Variants of a minibinder against a bacterial DNA methylase

The target was a bacterial DNA methylase: MAKELDLSEKRLEHLESVIQKYRQDFYSVGKALKEIQHARHYQKLSFKTFESYVNTRWDMSKSHAYRLIEAISVIDNLSPIGEVLPKNEAQTRPLTRLDPFSQKKVWGKFLKTNKPLSALNIKKFVAAHLGESKKTSRYIEVISEDYKEAVDLMISQIVIAQNDRWKSTSQKTALYWNKVIKEKILWE

The starting minibinder, and first parent sequence, was: SEEEEAERIFQEFMAGLDEVAERRGEMSEEEIIEALREVFAEYVQQMILLKLEHRRRRARRGRRR

Modelled complex:
């Protein structure tokens, strides 16, 4: 009875350790693939292309092989700034679209959130950074330095409005802000 | 016209504020503030883009061919 329960728990622990080891070895696989590609070691086995080598020898798609190689670049870029690193290729993937400086900056900010280290949380964080930085943040950062207090004050006026006055308060605030925008930001 | 485009952007701003009003019962105060910040930011961004487009049109008309 107790022996069967112990064996079941130890079996789960063993199975999880097998999964974890596979997930953690992506770095070693990526480094090996990168060297094989760069030095053209696959030609020693008479393959003409890197793609045919990974397809035939490892039953691996070219895209999967390249994703592992890209993951290495992310890990190598991040390793100098701290000990907490992406734990698998999936966690590096959202970062691959950022330049190396942005990878370091965004990764450091993500760790400060203390959110669970998952590919989904990293992806959401990177997406928020890119959307806010590229489209809204550049223009708003310039303008918001001059108007941040005023915008927050206008927002607080709307937030504290009672339900029956929300519409009129928001309309009054919007008309005022429209006048400020036209007179100070868009005026030549 | 620029005036028509600016009016459309303003109406989108008003619609964004109305959307927050509809959702706010499901939101914390902090979430409402962030939603309003996004509506304000989108409005400013669209007005800046309108201004830049009209400056580009004026610069083209000033060039000789």
């Amino acid at each position: 009875m107790a022996k069967e329960l112990d064996l079941s728990e130890k079996r789960l622990e063993h199975l999880e350790s097998v999964i974890q080891k596979y997930r953690q070895d992506f770095y070693s696989v990526g480094k090996a693939l990168k060297e094989i590609q760069h030095a053209r070691h696959y030609q020693k086995l008479s393959f003409k292309t890197f793609e045919s080598y990974v397809n035939t020898r490892w039953d691996m798609s070219k895209s999967h092989a390249y994703r592992l190689i890209e993951a290495i670049s992310v890990i190598d870029n991040l390793s100098p700034i701290g000990e907490v690193l992406p734990k698998n290729e999936a966690q590096t993937r959202p970062l691959t679209r950022l330049d190396p400086f942005s990878q370091k900056k965004v990764w450091g900010k993500f760790l400060k959130t203390n959110k669970p280290l998952s590919a989904l949380n990293i992806k959401k964080f990177v997406a928020a950074h890119l959307g806010e930085s590229k489209k809204t943040s550049r223009y708003i950062e310039v303008i918001s330095e001059d108007y941040k207090e005023a915008v927050d004050l206008m927002i607080s006026q709307i937030v504290i409005a009672q339900n029956d006055r929300w519409k009129s308060t928001s309309q009054k605030t919007a008309l005022y802000w429209n006048k400020v925008i036209k007179e100070k930001i868009l005026w030549e | 016209s620029e005036e028509e485009e600016a009016e459309r952007i303003f109406q989108e701003f008003m619609a964004g504020l109305d959307e927050v009003a509809e959702r706010r019962g499901e939101m914390s105060e902090e979430e409402i503030i962030e939603a309003l910040r996004e509506v304000f930011a989108e409005y400013v961004q669209q007005m800046i883009l309108l201004k830049l487009e009209h400056r580009r049109r004026r610069a083209r008309r000033g060039r000789r061919r």

All structures and effects on binding described here were a model's predictions, and none was measured.

The first swap evaluated was Lys51Gln, and the resulting variant was predicted to bind far more loosely than the parent sequence. On the binder's second helix, Lys51 had made a salt bridge with target Glu188 and a hydrogen bond to the backbone of target Leu186, resting against both residues. Glutamine kept none of this and lay against target Lys182 and Ile185 instead. It probably lacked the charge and reach that suited this end of the target.

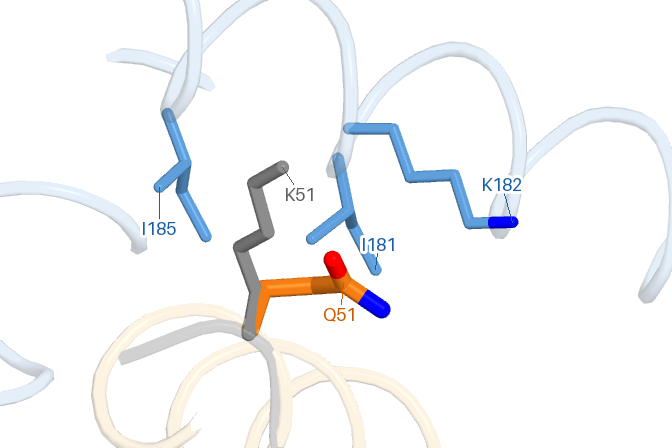
Lys51Gln near target Ile181, Lys182 and Ile185, with the old side chain in gray, the new one in orange and target residues in blue. In every panel, a dashed line is a polar contact in that particular model; only those that persist from model to model count as bonds in the text.

Val20Leu, set against the parent sequence, came out about equivalent in predicted binding. Val20, on the binder's first helix, had only grazed target Trp166. The longer leucine settled against that ring, while binder Val44 lost its contact with target Ile181. The gain and the loss may have offset each other, and valine was retained.

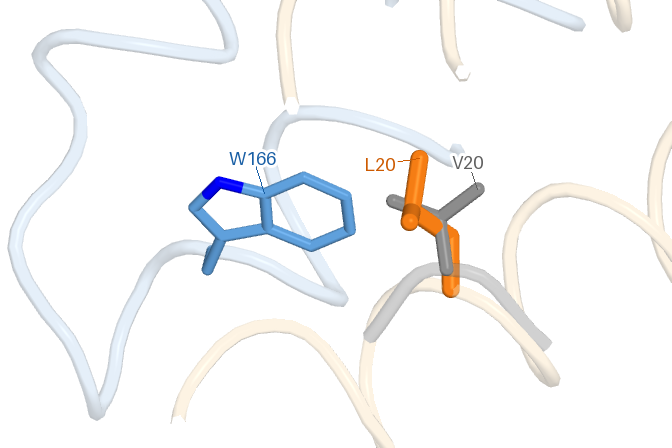
Val20Leu beside target Trp166.

As far as modelled binding went, Ala21Ile was detrimental. Both the old and the new side chain at this first-helix position touched target Trp166, so the contacts did not explain the decline. A bulky, beta-branched residue may have fitted less comfortably than alanine, which is small and favors helices. The swap was dropped.

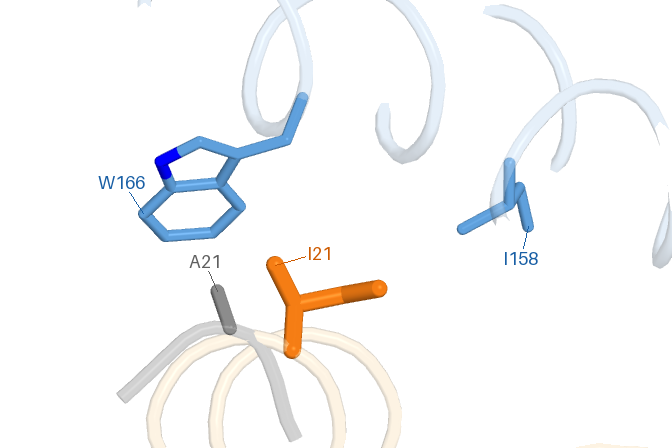
Ala21Ile with target Ile158 and Trp166.

With Phe13Val, the predicted interaction with the target suffered badly. Phe13 had extended from the binder's first helix to lie against target Ala174 and Trp177. The variant could not be placed reliably on the target, so its contacts were unknown. Valine was presumably too short to cover the hydrophobic surface that the aromatic ring had reached, and Phe13 stayed.

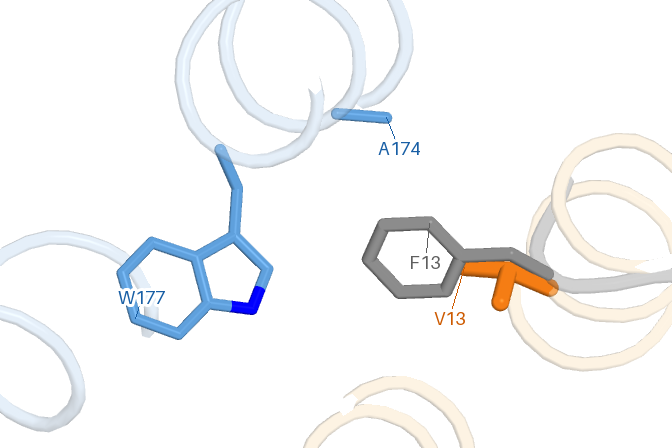
Phe13Val overlaid on the parent's pose, with target Ala174 and Trp177.

When the binder underwent Glu22Asp, its complex with the target was predicted to form more readily. Glu22, on the first helix, had no lasting partner, whereas aspartate formed a salt bridge with target Lys167. Since the charge was unchanged, the shorter side chain probably held the carboxylate in a better position. Elsewhere, binder Arg24 gained a hydrogen bond to the backbone of target Asn163 and binder Ile32 met target Trp166, although binder Val44 parted from target Ile181. This variant became the parent sequence.

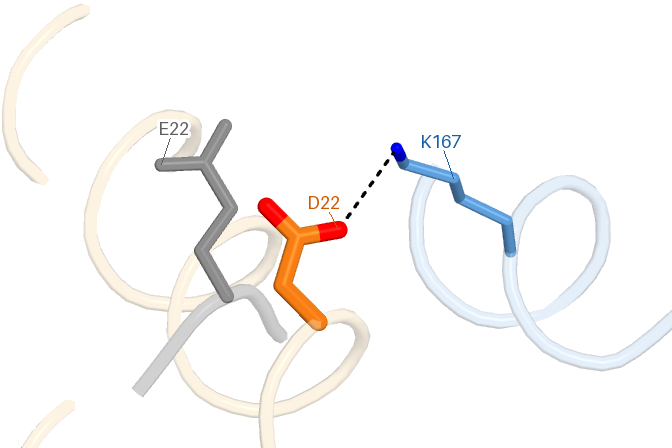
Glu22Asp next to target Lys167.

As a variant of that new parent, Lys51Met was a weaker binder in the prediction. Here Lys51 had lain against target Ile185 and Leu186 and hydrogen-bonded to their backbone. Methionine touched target Tyr139 and Ile185 in a shifted pose that also brought binder Leu52 onto target Thr136. Its side chain resembles lysine's nonpolar stem but cannot donate a hydrogen bond, which suggested that the charged tip mattered. Lysine was kept.

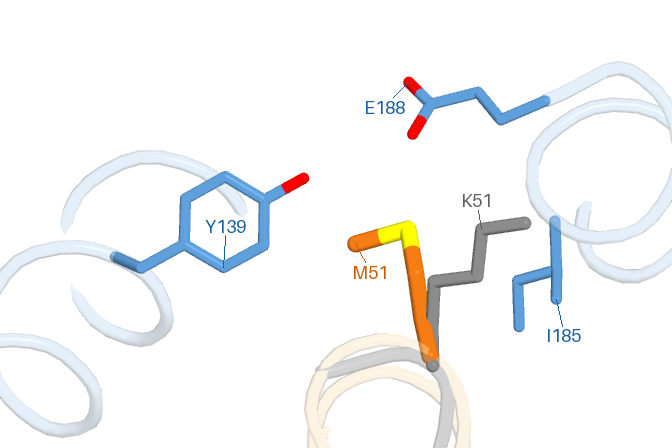
Lys51Met among target Tyr139, Ile185 and Glu188.

Glu29Asp was evaluated next, and it gave a looser predicted binder than the parent sequence. Glu29, on the binder's second helix, had leaned on target Val159, but aspartate found no consistent contact. Binder Ile48 picked up target Ile185, while binder Asp22 lost its salt bridge to target Lys167 and binder Arg24 its bond to the target's Asn163 backbone. Glutamate's extra methylene may have helped seat this end of the binder. The parent was unchanged.

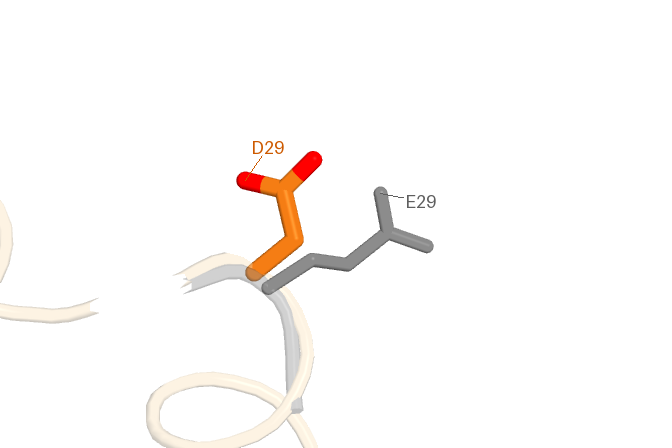
Glu29Asp on the binder, with no target residue near enough to be drawn.

Gln45Arg versus the parent sequence: predicted binding was better. In the parent, Gln45 on the second helix had no stable contact with the target. Arginine lay against target Ile140, and the pose shifted, with binder Ile48 meeting target Tyr139, binder Leu49 meeting target Ile140, and binder Lys51 no longer resting on target Leu186. Arg45 formed no salt bridge, so the benefit plausibly came from its long stem and the nonpolar packing around it. The parent sequence now carried Glu22Asp+Gln45Arg.

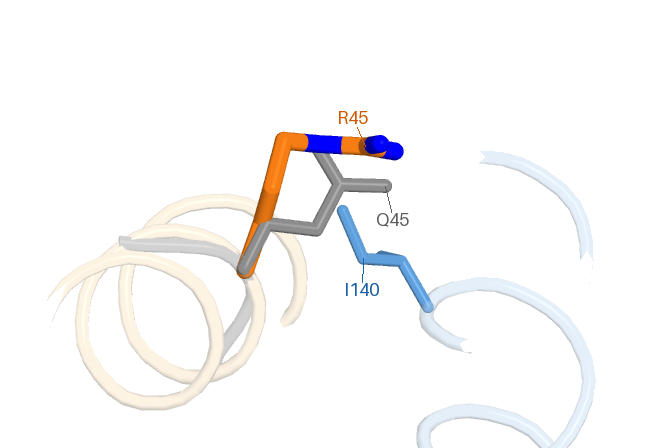
Gln45Arg beside target Ile140.

For computed binding to the target, Tyr43His was roughly neutral. Tyr43, on the binder's second helix, had contacted target Trp177, Asn178 and Ile181 and hydrogen-bonded to Asn178. Histidine preserved all but the Trp177 contact. Binder Ile48 also gained target Ile185, and binder Arg24 lost its bond to the target's Asn163 backbone. A smaller ring that could still hydrogen-bond seemed sufficient, but tyrosine was carried forward.

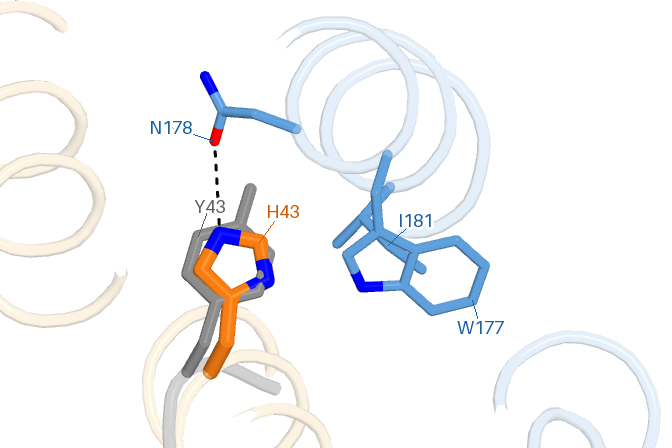
Tyr43His with target Trp177, Asn178 and Ile181.

The modelled interaction between the target and the Lys51Phe variant suffered greatly. In this parent, Lys51 had a salt bridge with target Glu188 and a hydrogen bond to the backbone of target Ile185. Phenylalanine gave these up and sat against target Ile181, Lys182 and Ile185. The pose moved and, among other changes, binder Phe10 came away from target Asn178 and binder Phe13 from target Trp177. New contacts, including a bond from binder Arg55 to the target's Ile185 backbone, apparently did not compensate, and the swap was set aside.

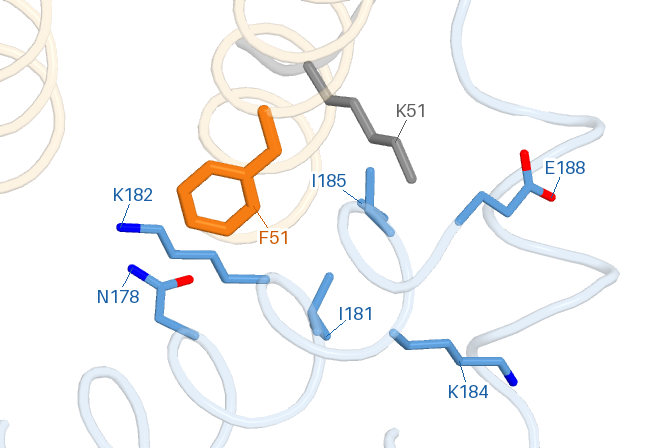
Lys51Phe near target Ile181, Lys182, Ile185 and Glu188.

With Lys51Arg in the binder, the complex was expected to form about as readily as the parent's. Arginine kept the hydrogen bond to the backbone of target Ile185 and the packing against target Ile185 and Glu188, though not the salt bridge. Taken with the glutamine, methionine and phenylalanine variants, this suggested that the site preferred a long, positively charged hydrogen-bond donor without requiring a fixed ion pair. Lysine remained in the parent.

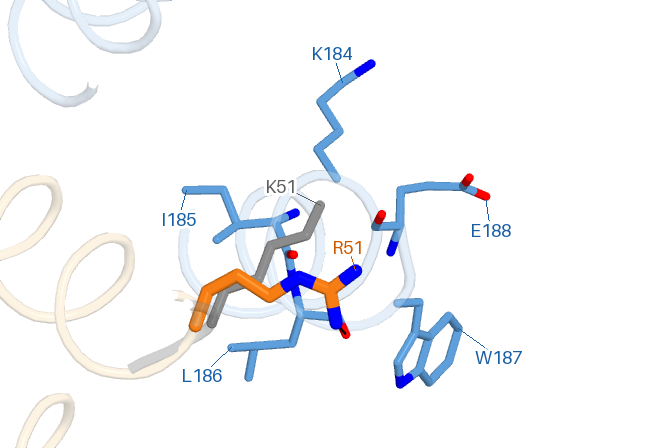
Lys51Arg alongside target Ile185, Leu186 and Glu188.

As a variant of the parent sequence, Tyr43Trp was predicted to be a much weaker binder. Tryptophan still touched target Trp177, Asn178 and Ile181 and also reached target Met154, but the hydrogen bond to Asn178 disappeared. Binder Phe13, Phe40 and Val44 all lost contact with target Trp177. The larger ring probably crowded out its neighbors while sacrificing a bond that both tyrosine and histidine had made. It was not adopted.

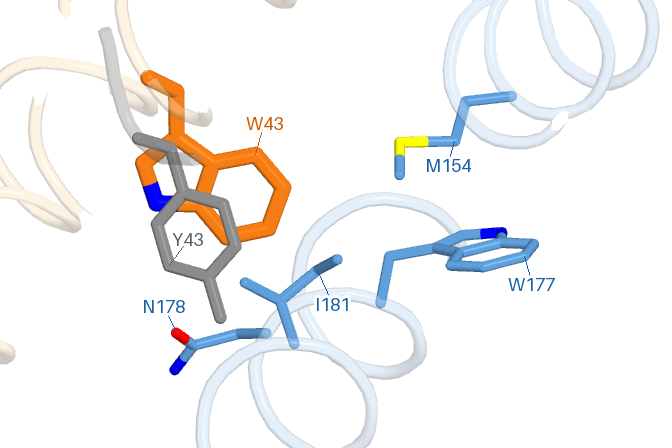
Tyr43Trp among target Met154, Trp177, Asn178 and Ile181.

The next swap evaluated was Arg24Tyr, and the result was a far looser binder in the model. From the first helix, Arg24 had hydrogen-bonded to both the side chain and the backbone of target Asn163 while lying against target Trp166. No dependable binding arrangement emerged for the tyrosine variant. Loss of the Asn163 bonds was therefore only a possible contributor, and the cause stayed uncertain. Arginine was retained.

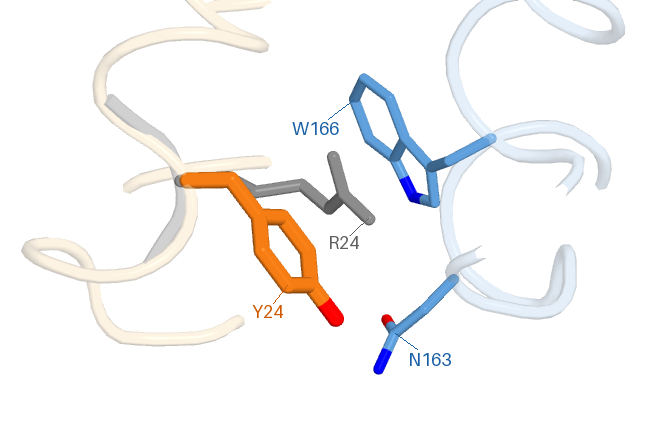
Arg24Tyr overlaid on the parent's pose, with target Asn163 and Trp166.

Val44Leu, compared with the parent sequence, came out better in predicted binding. Val44, in the middle of the binder's second helix, had touched target Tyr147 and Trp177. Leucine kept Tyr147 and exchanged Trp177 for target Ser144 and Ile181. Farther along, binder Arg56 gained a salt bridge with target Glu132. Leucine's added length likely filled the space between the target's helices more fully. The parent sequence became Glu22Asp+Val44Leu+Gln45Arg.

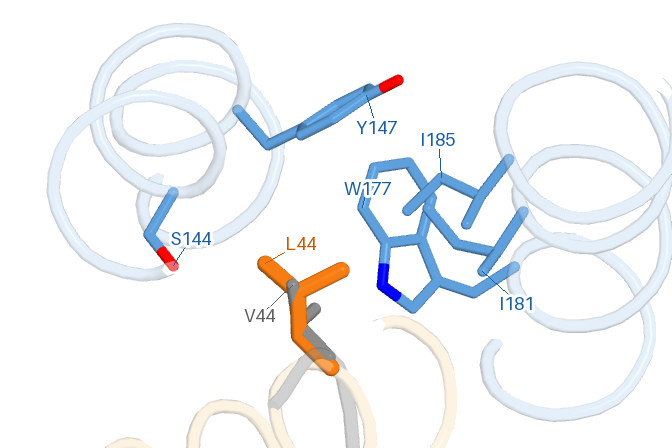
Val44Leu with target Ser144, Tyr147, Trp177 and Ile181.

As far as predicted binding went, Leu44Arg was strongly detrimental. Arginine held on to target Tyr147 but lost target Ser144 and Ile181. Binder Leu49 and Leu52 also came away from target Ile140 and Tyr139, respectively, although binder Lys51 regained target Leu186. Placing an unpaired charge in a largely hydrophobic site was the likely cost, and leucine stayed.

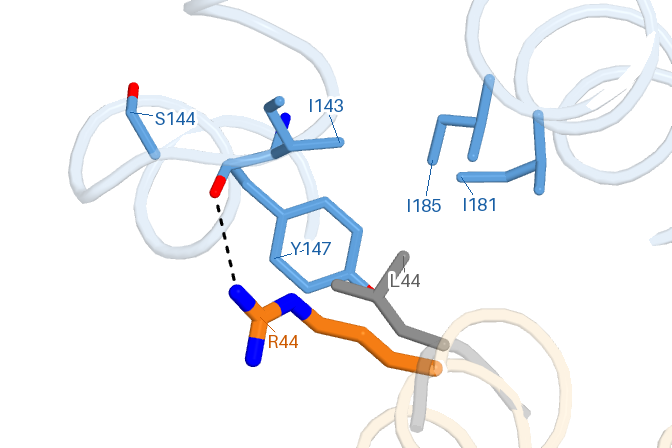
Leu44Arg among target Ile143, Ser144, Tyr147 and Ile181.

When Arg24Tyr was made again, now in the parent carrying Leu44, the computed interaction was essentially unaffected. Tyrosine lay against target Trp166 without arginine's hydrogen bonds to target Asn163, and binder Val20 joined it on that ring. Binder Leu44 traded target Tyr147 for Trp177, and binder Lys51 traded target Ile185 for Leu186. The Asn163 bonds thus appeared dispensable in this background, though the contacts did not explain why the same swap had fared so differently before. The parent kept Arg24.

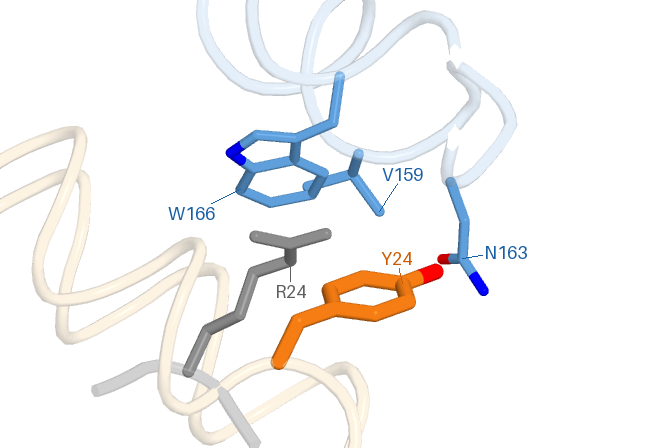
Arg24Tyr near target Val159, Asn163 and Trp166.

The best design overall was Glu22Asp+Val44Leu+Gln45Arg, which had a confidently modelled interface and was predicted to bind far better than the start. Its sequence was: SEEEEAERIFQEFMAGLDEVADRRGEMSEEEIIEALREVFAEYLRQMILLKLEHRRRRARRGRRR

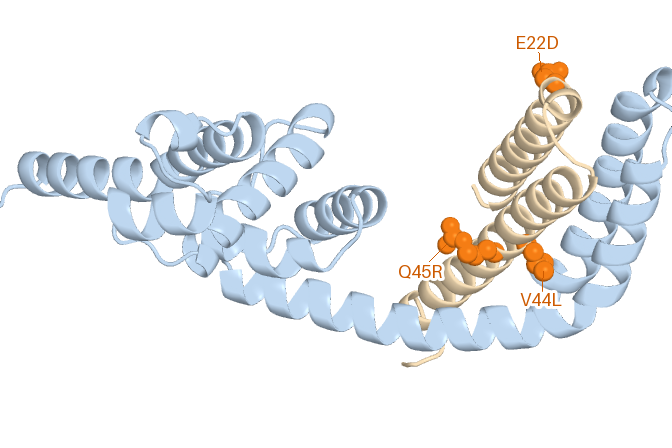
The whole final complex, with the target in pale blue, the binder in pale orange and the side chains that differ from the start as orange spheres.

Taken together, the predictions favored a binder that covered the target's helical, largely hydrophobic face with nonpolar side chains of the appropriate size. Binder Phe10, Phe13, Leu36, Phe40 and Tyr43 formed the center of the interface, over target Ile155, Ile158, Ala174, Trp177, Asn178 and Ile181, although only positions 13 and 43 among these were varied. The model preferred phenylalanine to valine at binder position 13, a hydrogen-bonding ring such as tyrosine or histidine at 43, and leucine at 44.

Around that center, the predictions favored alanine at binder position 21, aspartate at 22 facing target Lys167, glutamate at 29 against target Val159, arginine at 45 along target Ile140, and lysine or arginine at 51 near the target's C-terminal end. Binder position 20 accepted valine or leucine, and arginine was the safer choice at 24, where tyrosine was tolerated in only one background. The binder changes to avoid, on these predictions, were shrinking 13 or 29, adding branched bulk at 21, putting tryptophan at 43 or arginine at 44, and removing the positive charge at 51.